Scientist: The target is bacterial large ribosomal subunit protein bL21, and the site is a patch of strands and adjoining loops. The binder is a nanobody, numbered sequentially rather than by an antibody scheme.

Target sequence: MYAVIRSGGKQYRVSEGDVLRVEKLPAEVGETVQFDDVLMVGSGSEVKIGTPHVEGGSVKAEVLEQDRHRKVEVTKFKRRQGYRRHHGHRQPYTQVKITGISAG

Starting nanobody: EVQLVESGGGLVQAGGSLRLFCAASGFTADAILEAWLRQAPGKRREWVALIFSDGEIFYADSVKDRFTISRDNAKNTVSLQMNSLKPEDTAIYFCARIDYSEPPLWGQGTQVTVSS

Here is the predicted structure of the unmutated complex.
């Protein structure tokens, strides 16, 4: 079973068991989160595409990792030590594992 | 400003072939998926075929082995080759697109009529 979800202003293709990074969510590691903004769901040859949302569609995931972006302010104290500011801005993320997909 | 435009529809005899095209204006990035759907008179819109950005393709059982979806990234178009057409394939055909950061987009539809 696979889906396309919208979270944090971005869209993601997901399948059950996938591990992916999404825009940061307000959740703790080990917590189960639910994505209700589902744009499409497919199961083999059966597909629902939302206009714009699949009614009753949902995706569940377990939070595996949280990127703690607030460390950036502390990084400025280390500039004189040869520490290099890397690649401009680092986008915060939450790493999740997809545990279930429902078409509603 | 961002639009999907279908073309290639028309009247065709049963057993014939037709190729539909979907052109996207104002897009430069790959979509997450592109799809063809259809709506017969008095019926709900049903999916026909889809293609993901990685090239994975799925077909509805009713069109499998008769229809082929393909993408031309250079022309920013998606097409649907329809072979062995049946009167049951008569419908308005719509293309749809889901990008990484925009809501789903739909074209206005193109009529396909298959006469027996």
């Amino acid at each position: 079973m696979y889906a396309v979800i919208r979270s944090g202003g971005k869209q993601y293709r997901v399948s059950e068991g996938d591990v992916l990074r999404v825009e940061k969510l307000p959740a703790e590691v080990g917590e189960t989160v639910q994505f209700d903004d589902v744009l499409m769901v497919g199961s083999g040859s059966e597909v629902k595409i939302g206009t714009p949302h699949v009614e009753g569609g949902s995706v569940k995931a377990e939070v595996l990792e949280q990127d703690r972006h607030r460390k950036v302010e502390v990084t400025k104290f280390k500039r004189r030590q040869g520490y290099r500011r890397h690649h401009g801005h680092r986008q915060p993320y939450t790493q999740v594992k997809i545990t279930g997909i429902s078409a509603g | 400003e961002v639009q999907l435009v279908e073309s290639g529809g028309g009247l065709v005899q049963a057993g014939g072939s037709l190729r539909l095209f979907c052109a996207a204006s104002g897009f430069t990035a790959d979509a997450i998926l592109e799809a063809w759907l259809r709506q017969a008179p008095g019926k709900r819109r049903e999916w026909v075929a889809l293609i993901f950005s990685d090239g994975e393709i799925f077909y509805a059982d009713s069109v499998k082995d008769r229809f082929t979806i393909s993408r031309d990234n250079a022309k920013n178009t998606v097409s649907l080759q329809m072979n062995s057409l049946k009167p049951e394939d008569t419908a308005i055909y719509f293309c749809a697109r889901i990008d990484y950061s925009e809501p789903p987009l739909w074209g206005q539809g193109t009529q396909v009529t298959v006469s027996s």

How do they meet?

Colleague: All structures and effects here come from computation, not experiment. The nanobody's CDR1 rests on target Val4, Gln11 and Met40. In CDR2, Phe52 and Phe58 meet target Tyr2, while Asp54 and Glu56 form salt bridges with target Arg13. The CDR3 backbone hydrogen-bonds to target Gln11, and framework residues cover target Val47 and Ile49.

Scientist: What happens with p.Ala35Arg in CDR1 and p.Glu102Arg in CDR3?

Colleague: The pair is predicted to be severely damaging. Ala35 grazes target Ile49, and the Glu102 backbone bonds to target Gln11, but the mutant has no reliable placement. A bulky, charged arginine may fit poorly beside Ile49, though either mutation could be responsible.

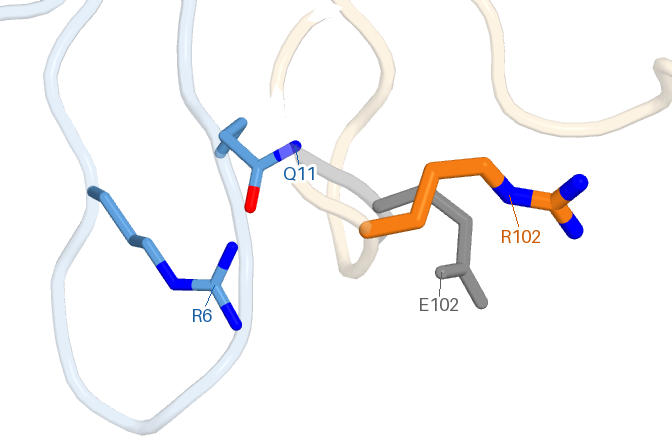
The p.Glu102Arg mutation is overlaid on the earlier pose near target Arg6 and Gln11, with the old side chain gray, the new one orange and target residues blue. Only one of the repeated predictions is pictured each time, with dashes for its possible hydrogen bonds; the text counts only contacts that most of the models share.

Scientist: And p.Leu33Phe in CDR1?

Colleague: This candidate is predicted to bind better and becomes the current lead. Leucine lies against target Met40, whereas phenylalanine also reaches target Val4, so the ring probably fills this hydrophobic patch more fully. The binder's framework adjusts too: Arg45 meets target Thr51, and Trp47 trades target Ser45 for Ile49 and a hydrogen bond to the Val47 backbone.

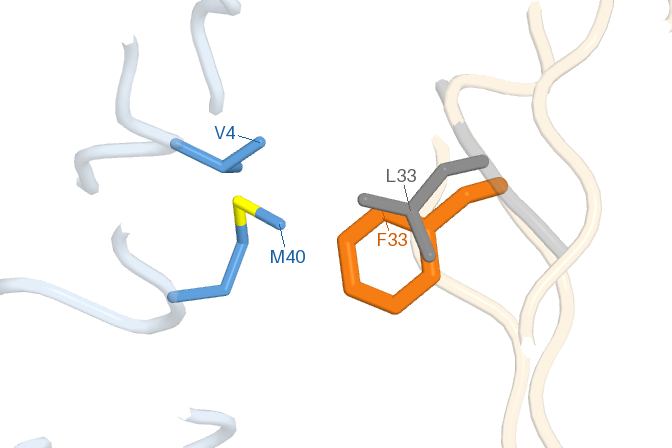
The p.Leu33Phe mutation is shown with target Val4 and Met40.

Scientist: How about p.Phe58Gln with p.Tyr100Asn?

Colleague: Predicted affinity is lower. Gln58 hydrogen-bonds to target Tyr2 but gives up the ring's contact with target Ser45 and Val47. Asn100 keeps the backbone pairing with target Gln11 but loses tyrosine's contact with target Lys10 and Tyr12. The new bond apparently cannot repay the lost packing.

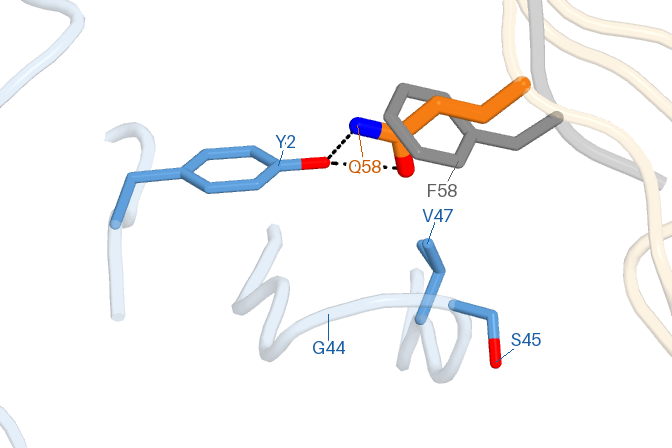
The p.Phe58Gln mutation is shown with target Tyr2, Ser45 and Val47.

Scientist: What about p.Phe33Gln and p.Ser101Ile?

Colleague: They bring a large predicted loss, with no dependable binding orientation. Ser101 only skims target Gly9 to Gln11, while Phe33 covers target Val4 and Met40. A polar amide on that greasy patch is the likelier cause, though it isn't isolated.

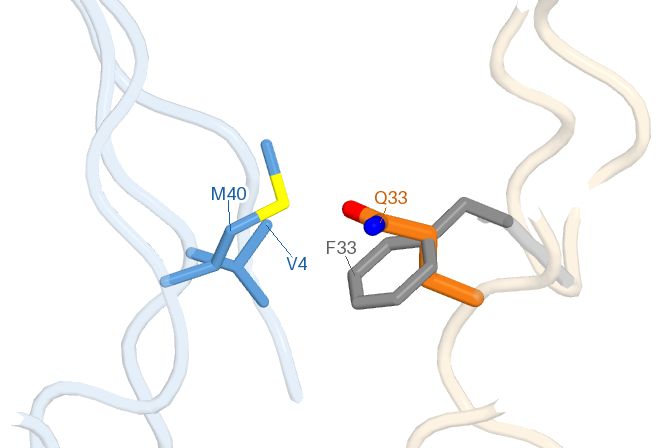
The p.Phe33Gln mutation appears beside target Val4 and Met40.

Scientist: Take p.Ala31Pro, p.Tyr100Lys and p.Pro104Glu together.

Colleague: They are predicted to be tolerated, without gain, so the current lead stays. Position 31 has no lasting contact either way. Lys100 leaves target Lys10 and Tyr12 but preserves the backbone bonds to Gln11, which may matter more. Position 104 shifts its faint contacts from target Arg6, Gln11 and Leu39 to Ile49, Gly50 and Pro52.

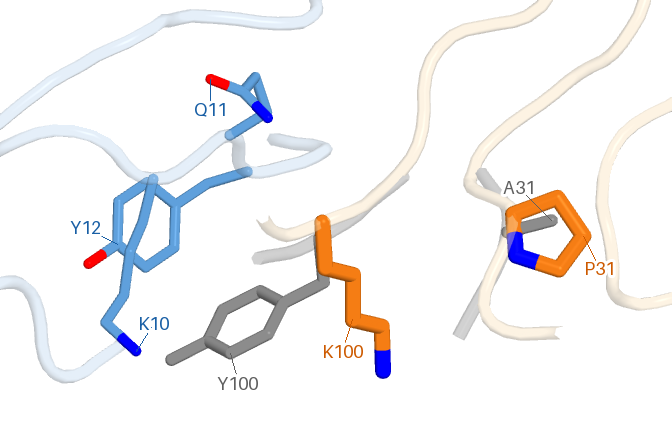
The mutations p.Tyr100Lys and p.Ala31Pro are shown with target Lys10, Gln11 and Tyr12.

Scientist: And p.Glu102Ile with p.Pro104Leu?

Colleague: Predicted binding is about level, and neither is kept. Leu104 settles on target Ile49, Gly50 and Pro52, but Ile102 loses the backbone bond to target Gln11, and binder Phe33 slips off target Val4. These changes may cancel.

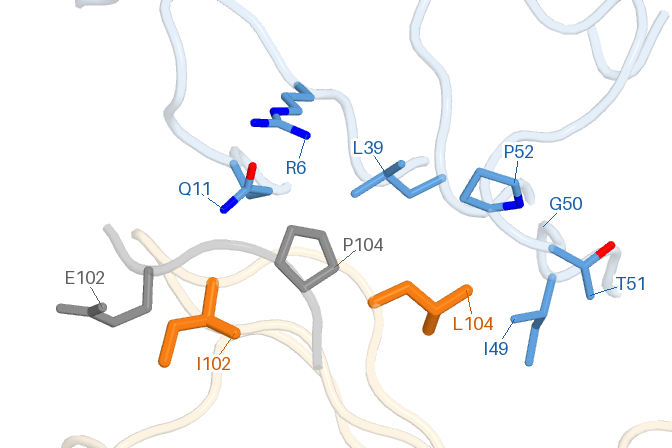
The mutations p.Pro104Leu and p.Glu102Ile appear with target Gln11, Ile49, Gly50 and Pro52.

Scientist: In CDR2, what do p.Phe52Lys and p.Phe58Leu do?

Colleague: They are predicted to impair binding greatly, and no convincing complex emerges. In the current lead, Phe52 lies against target Tyr2, Arg13 and Met40, and Phe58 against target Ser45 and Val47. Both rings go, and lysine's positive charge may repel Arg13.

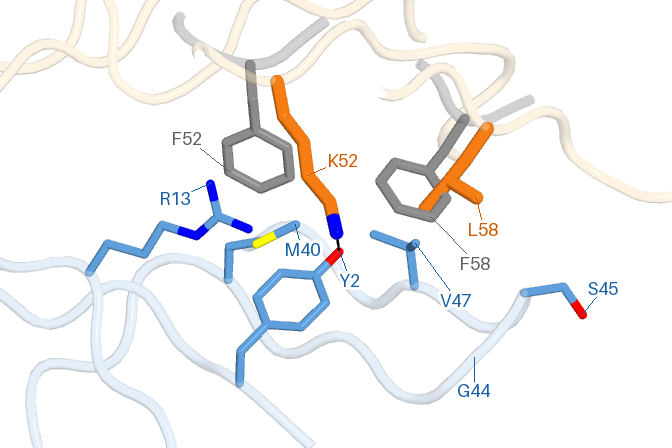
The mutations p.Phe52Lys and p.Phe58Leu are shown with target Tyr2, Arg13, Met40, Ser45 and Val47.

Scientist: What of p.Pro104Thr alone?

Colleague: It is predicted to bind worse. Proline brushes target Arg6, Gln11 and Leu39, while threonine holds no steady contact. Perhaps the loop loses proline's rigidity and gets nothing in return.

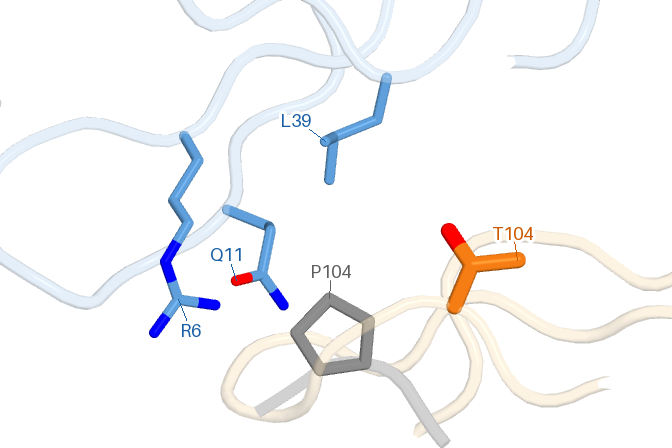
The p.Pro104Thr mutation appears with target Arg6, Gln11 and Leu39.

Scientist: And p.Tyr100Glu with p.Pro104Met?

Colleague: Predicted affinity is essentially unchanged, so the current lead holds. Glu100 retains the backbone bonds to target Gln11 without tyrosine's packing. Met104 reaches target Leu39 and Ile49, but binder Ile32 and Phe33 lose target Val4, possibly offsetting that.

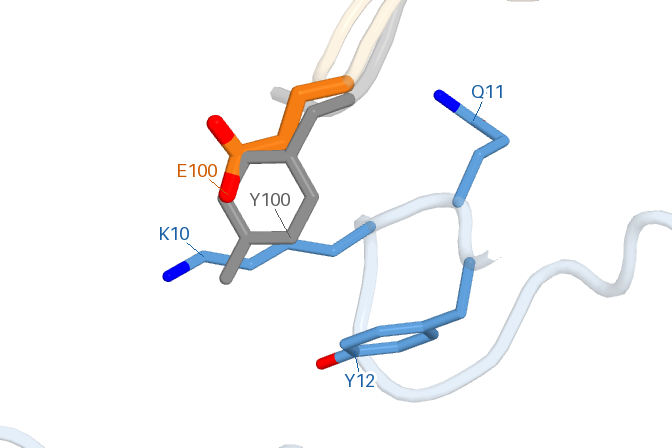
The p.Tyr100Glu mutation is shown with target Lys10, Gln11 and Tyr12.

Scientist: How does p.Phe33His with p.Pro103Thr fare?

Colleague: It is predicted to bind far worse, and its position on the target is unresolved. Histidine is aromatic but more polar than phenylalanine, so it may suit target Val4 and Met40 poorly. Pro103 only grazes target Arg6, yet replacing it could also unsettle CDR3.

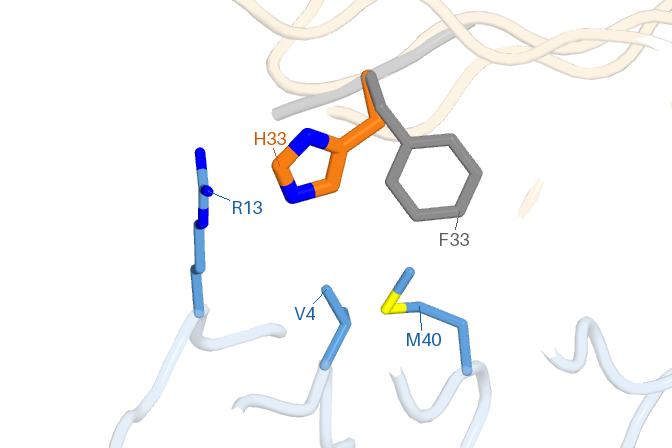
The p.Phe33His mutation is overlaid on the earlier pose near target Val4, Arg13 and Met40.

Scientist: What about p.Thr28Ile and p.Asp99Ser?

Colleague: The pair is predicted to be advantageous and joins Phe33 in the current lead. The contacts don't explain why: position 28 has no stable target contact before or after, and position 99 keeps its backbone bond to target Gln11.

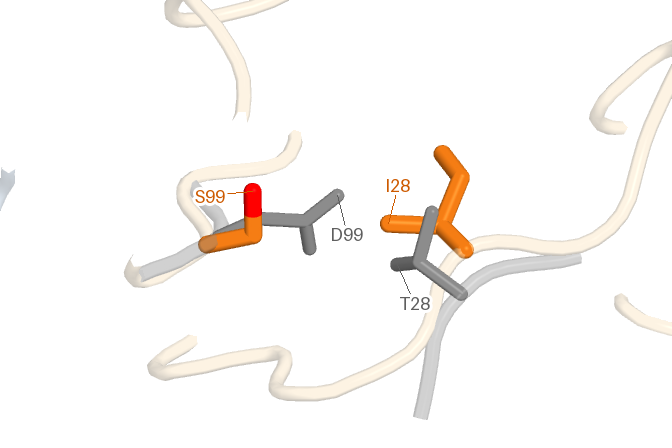
The mutations p.Asp99Ser and p.Thr28Ile are shown, with no target residue near enough to draw.

Scientist: And p.Pro103Gly?

Colleague: That is a large predicted loss. Both residues only brush target Arg6, with glycine also skimming Gln11, but binder Ser99 loses its bond to target Gln11, and framework contacts with target Ile49 and Thr51 thin out. Proline probably holds CDR3 in a shape that flexible glycine cannot maintain.

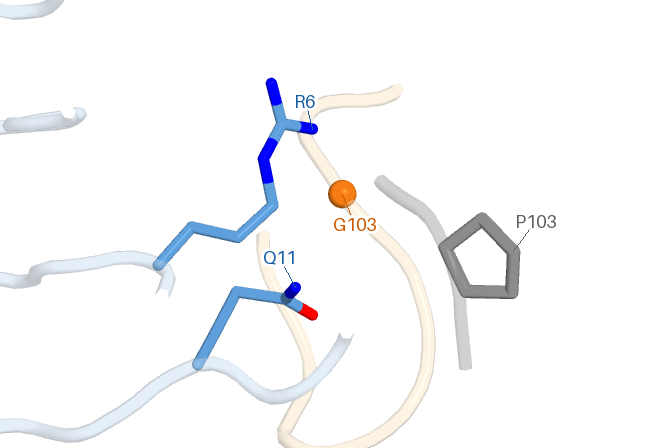
The p.Pro103Gly mutation appears with target Arg6 and Gln11.

Scientist: What comes of p.Phe58Ile with p.Pro104Met?

Colleague: This candidate is predicted to bind worse. Ile58 touches target Ser45 just as phenylalanine does. Pro104, which in the current lead sits against target Arg6 and Gln11, gives way to a methionine on target Ile49. That exchange may be the cost, but the mutations aren't separated.

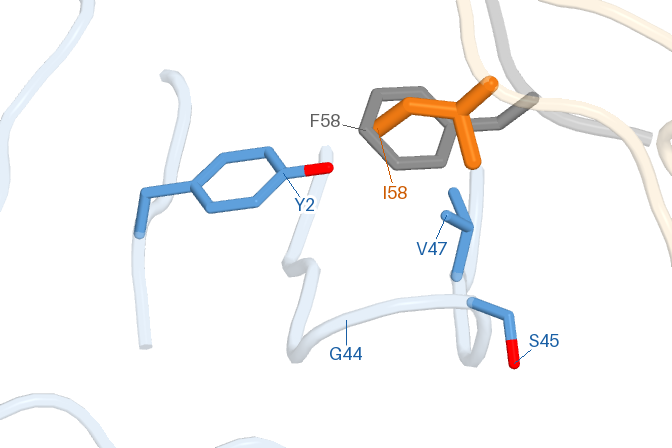
The p.Phe58Ile mutation is shown with target Tyr2, Ser45 and Val47.

Scientist: And p.Phe52Asn with p.Phe58Leu?

Colleague: Together they are predicted to impair binding. Asn52 hydrogen-bonds to target Tyr2 in place of the ring's broad contact with Tyr2, Arg13 and Met40, and Leu58 scarcely reaches target Ser45. The smaller side chains seem to cover too little surface.

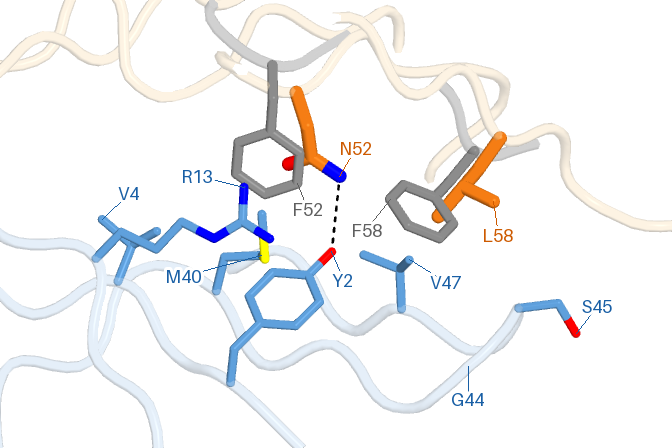
The mutations p.Phe52Asn and p.Phe58Leu appear with target Tyr2, Arg13, Met40 and Ser45.

Scientist: Consider p.Phe33Met, p.Asp54Pro and p.Ser99Asp.

Colleague: Predicted affinity is much lower. Met33 keeps target Met40 but swaps Val4 for Ile49, and Pro54 removes a salt bridge to target Arg13. Asp99 still bonds to target Gln11, though it reverses part of an earlier predicted gain. Any of them could contribute.

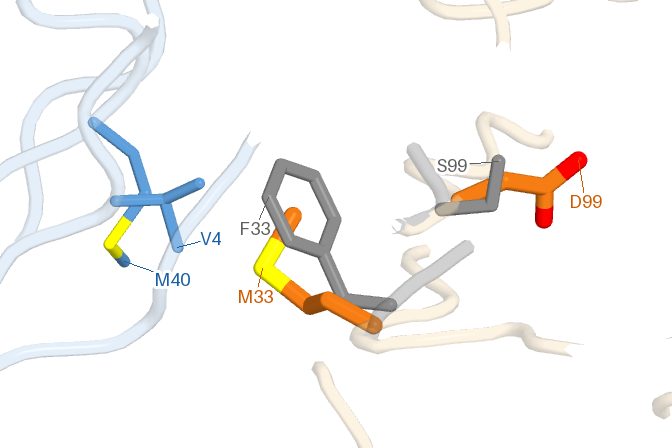
The mutations p.Phe33Met and p.Ser99Asp are shown with target Val4 and Met40.

Scientist: How about p.Ala31Pro, p.Phe52Trp and p.Phe58Ile?

Colleague: They are predicted to improve binding, and all enter the current lead. Trp52 keeps target Tyr2, Arg13 and Met40 and adds Val4, which binder Ile32 releases. Ile58 meets target Val47 as well as Ser45, while Pro31 makes no lasting contact. The larger ring is a plausible cause, although no candidate tests it alone.

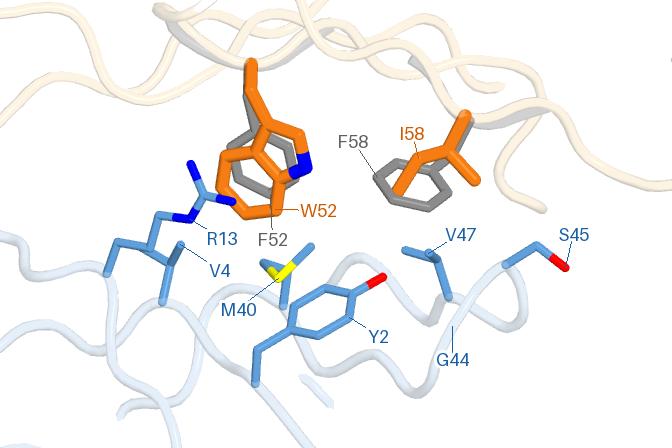
The mutations p.Phe52Trp and p.Phe58Ile appear with target Tyr2, Val4, Arg13, Met40, Ser45 and Val47.

Scientist: And p.Tyr100Pro?

Colleague: It is predicted to be damaging. The backbone bonds to target Gln11 persist, but contact with target Lys10 and Tyr12 goes, and binder Pro104 comes off Gln11. Lysine and glutamate also lack tyrosine's packing and are tolerated in earlier combinations, so proline's backbone constraint may be the problem.

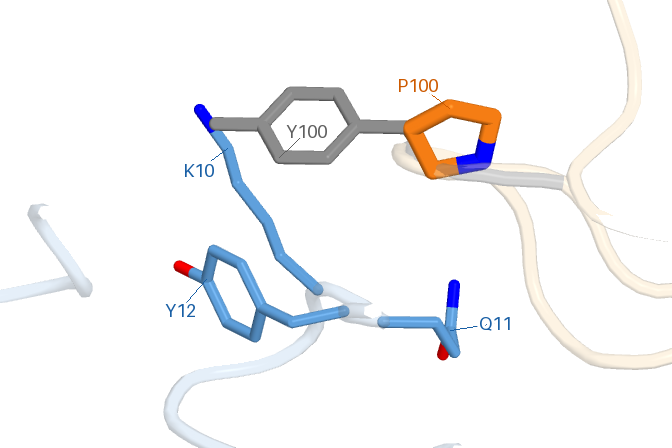
The p.Tyr100Pro mutation is shown with target Lys10, Gln11 and Tyr12.

Scientist: Which candidate is best overall?

Colleague: The one carrying p.Thr28Ile, p.Ala31Pro, p.Leu33Phe, p.Phe52Trp, p.Phe58Ile and p.Asp99Ser. It is predicted to bind far better than the starting nanobody, with a confidently modelled interface.

Its sequence: EVQLVESGGGLVQAGGSLRLFCAASGFIADPIFEAWLRQAPGKRREWVALIWSDGEIIYADSVKDRFTISRDNAKNTVSLQMNSLKPEDTAIYFCARISYSEPPLWGQGTQVTVSS

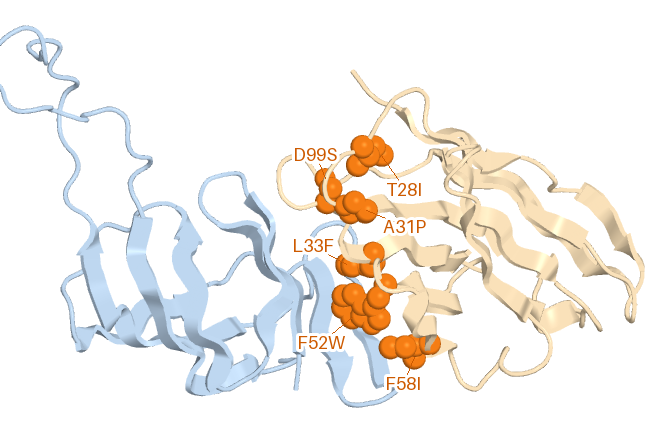
The whole complex has the target in pale blue, the binder in pale orange and the side chains that differ from the start as orange spheres.

Scientist: So what does this target want from a binder?

Colleague: The predictions favor large hydrophobic rings over target Val4 and Met40: phenylalanine at binder position 33 and tryptophan at 52, the latter also spanning target Tyr2 and Arg13. The best candidate keeps acidic Asp54 and Glu56 beside that arginine, and covers target Val47 and Ile49 with hydrophobic Leu37, Trp47 and Ile58.

They also favor a CDR3 whose backbone bonds to target Gln11, apparently supported by Pro103. Binder positions 100 and 104 accept some substitutions in combination, but none brings a predicted gain. They argue against glycine at 103, threonine at 104 and proline at 100, each tested alone. With less certainty, since the mutations come in groups, they disfavor polar replacements at 33, 52 and 58, arginines at 35 and 102, and losing the salt bridge at 54.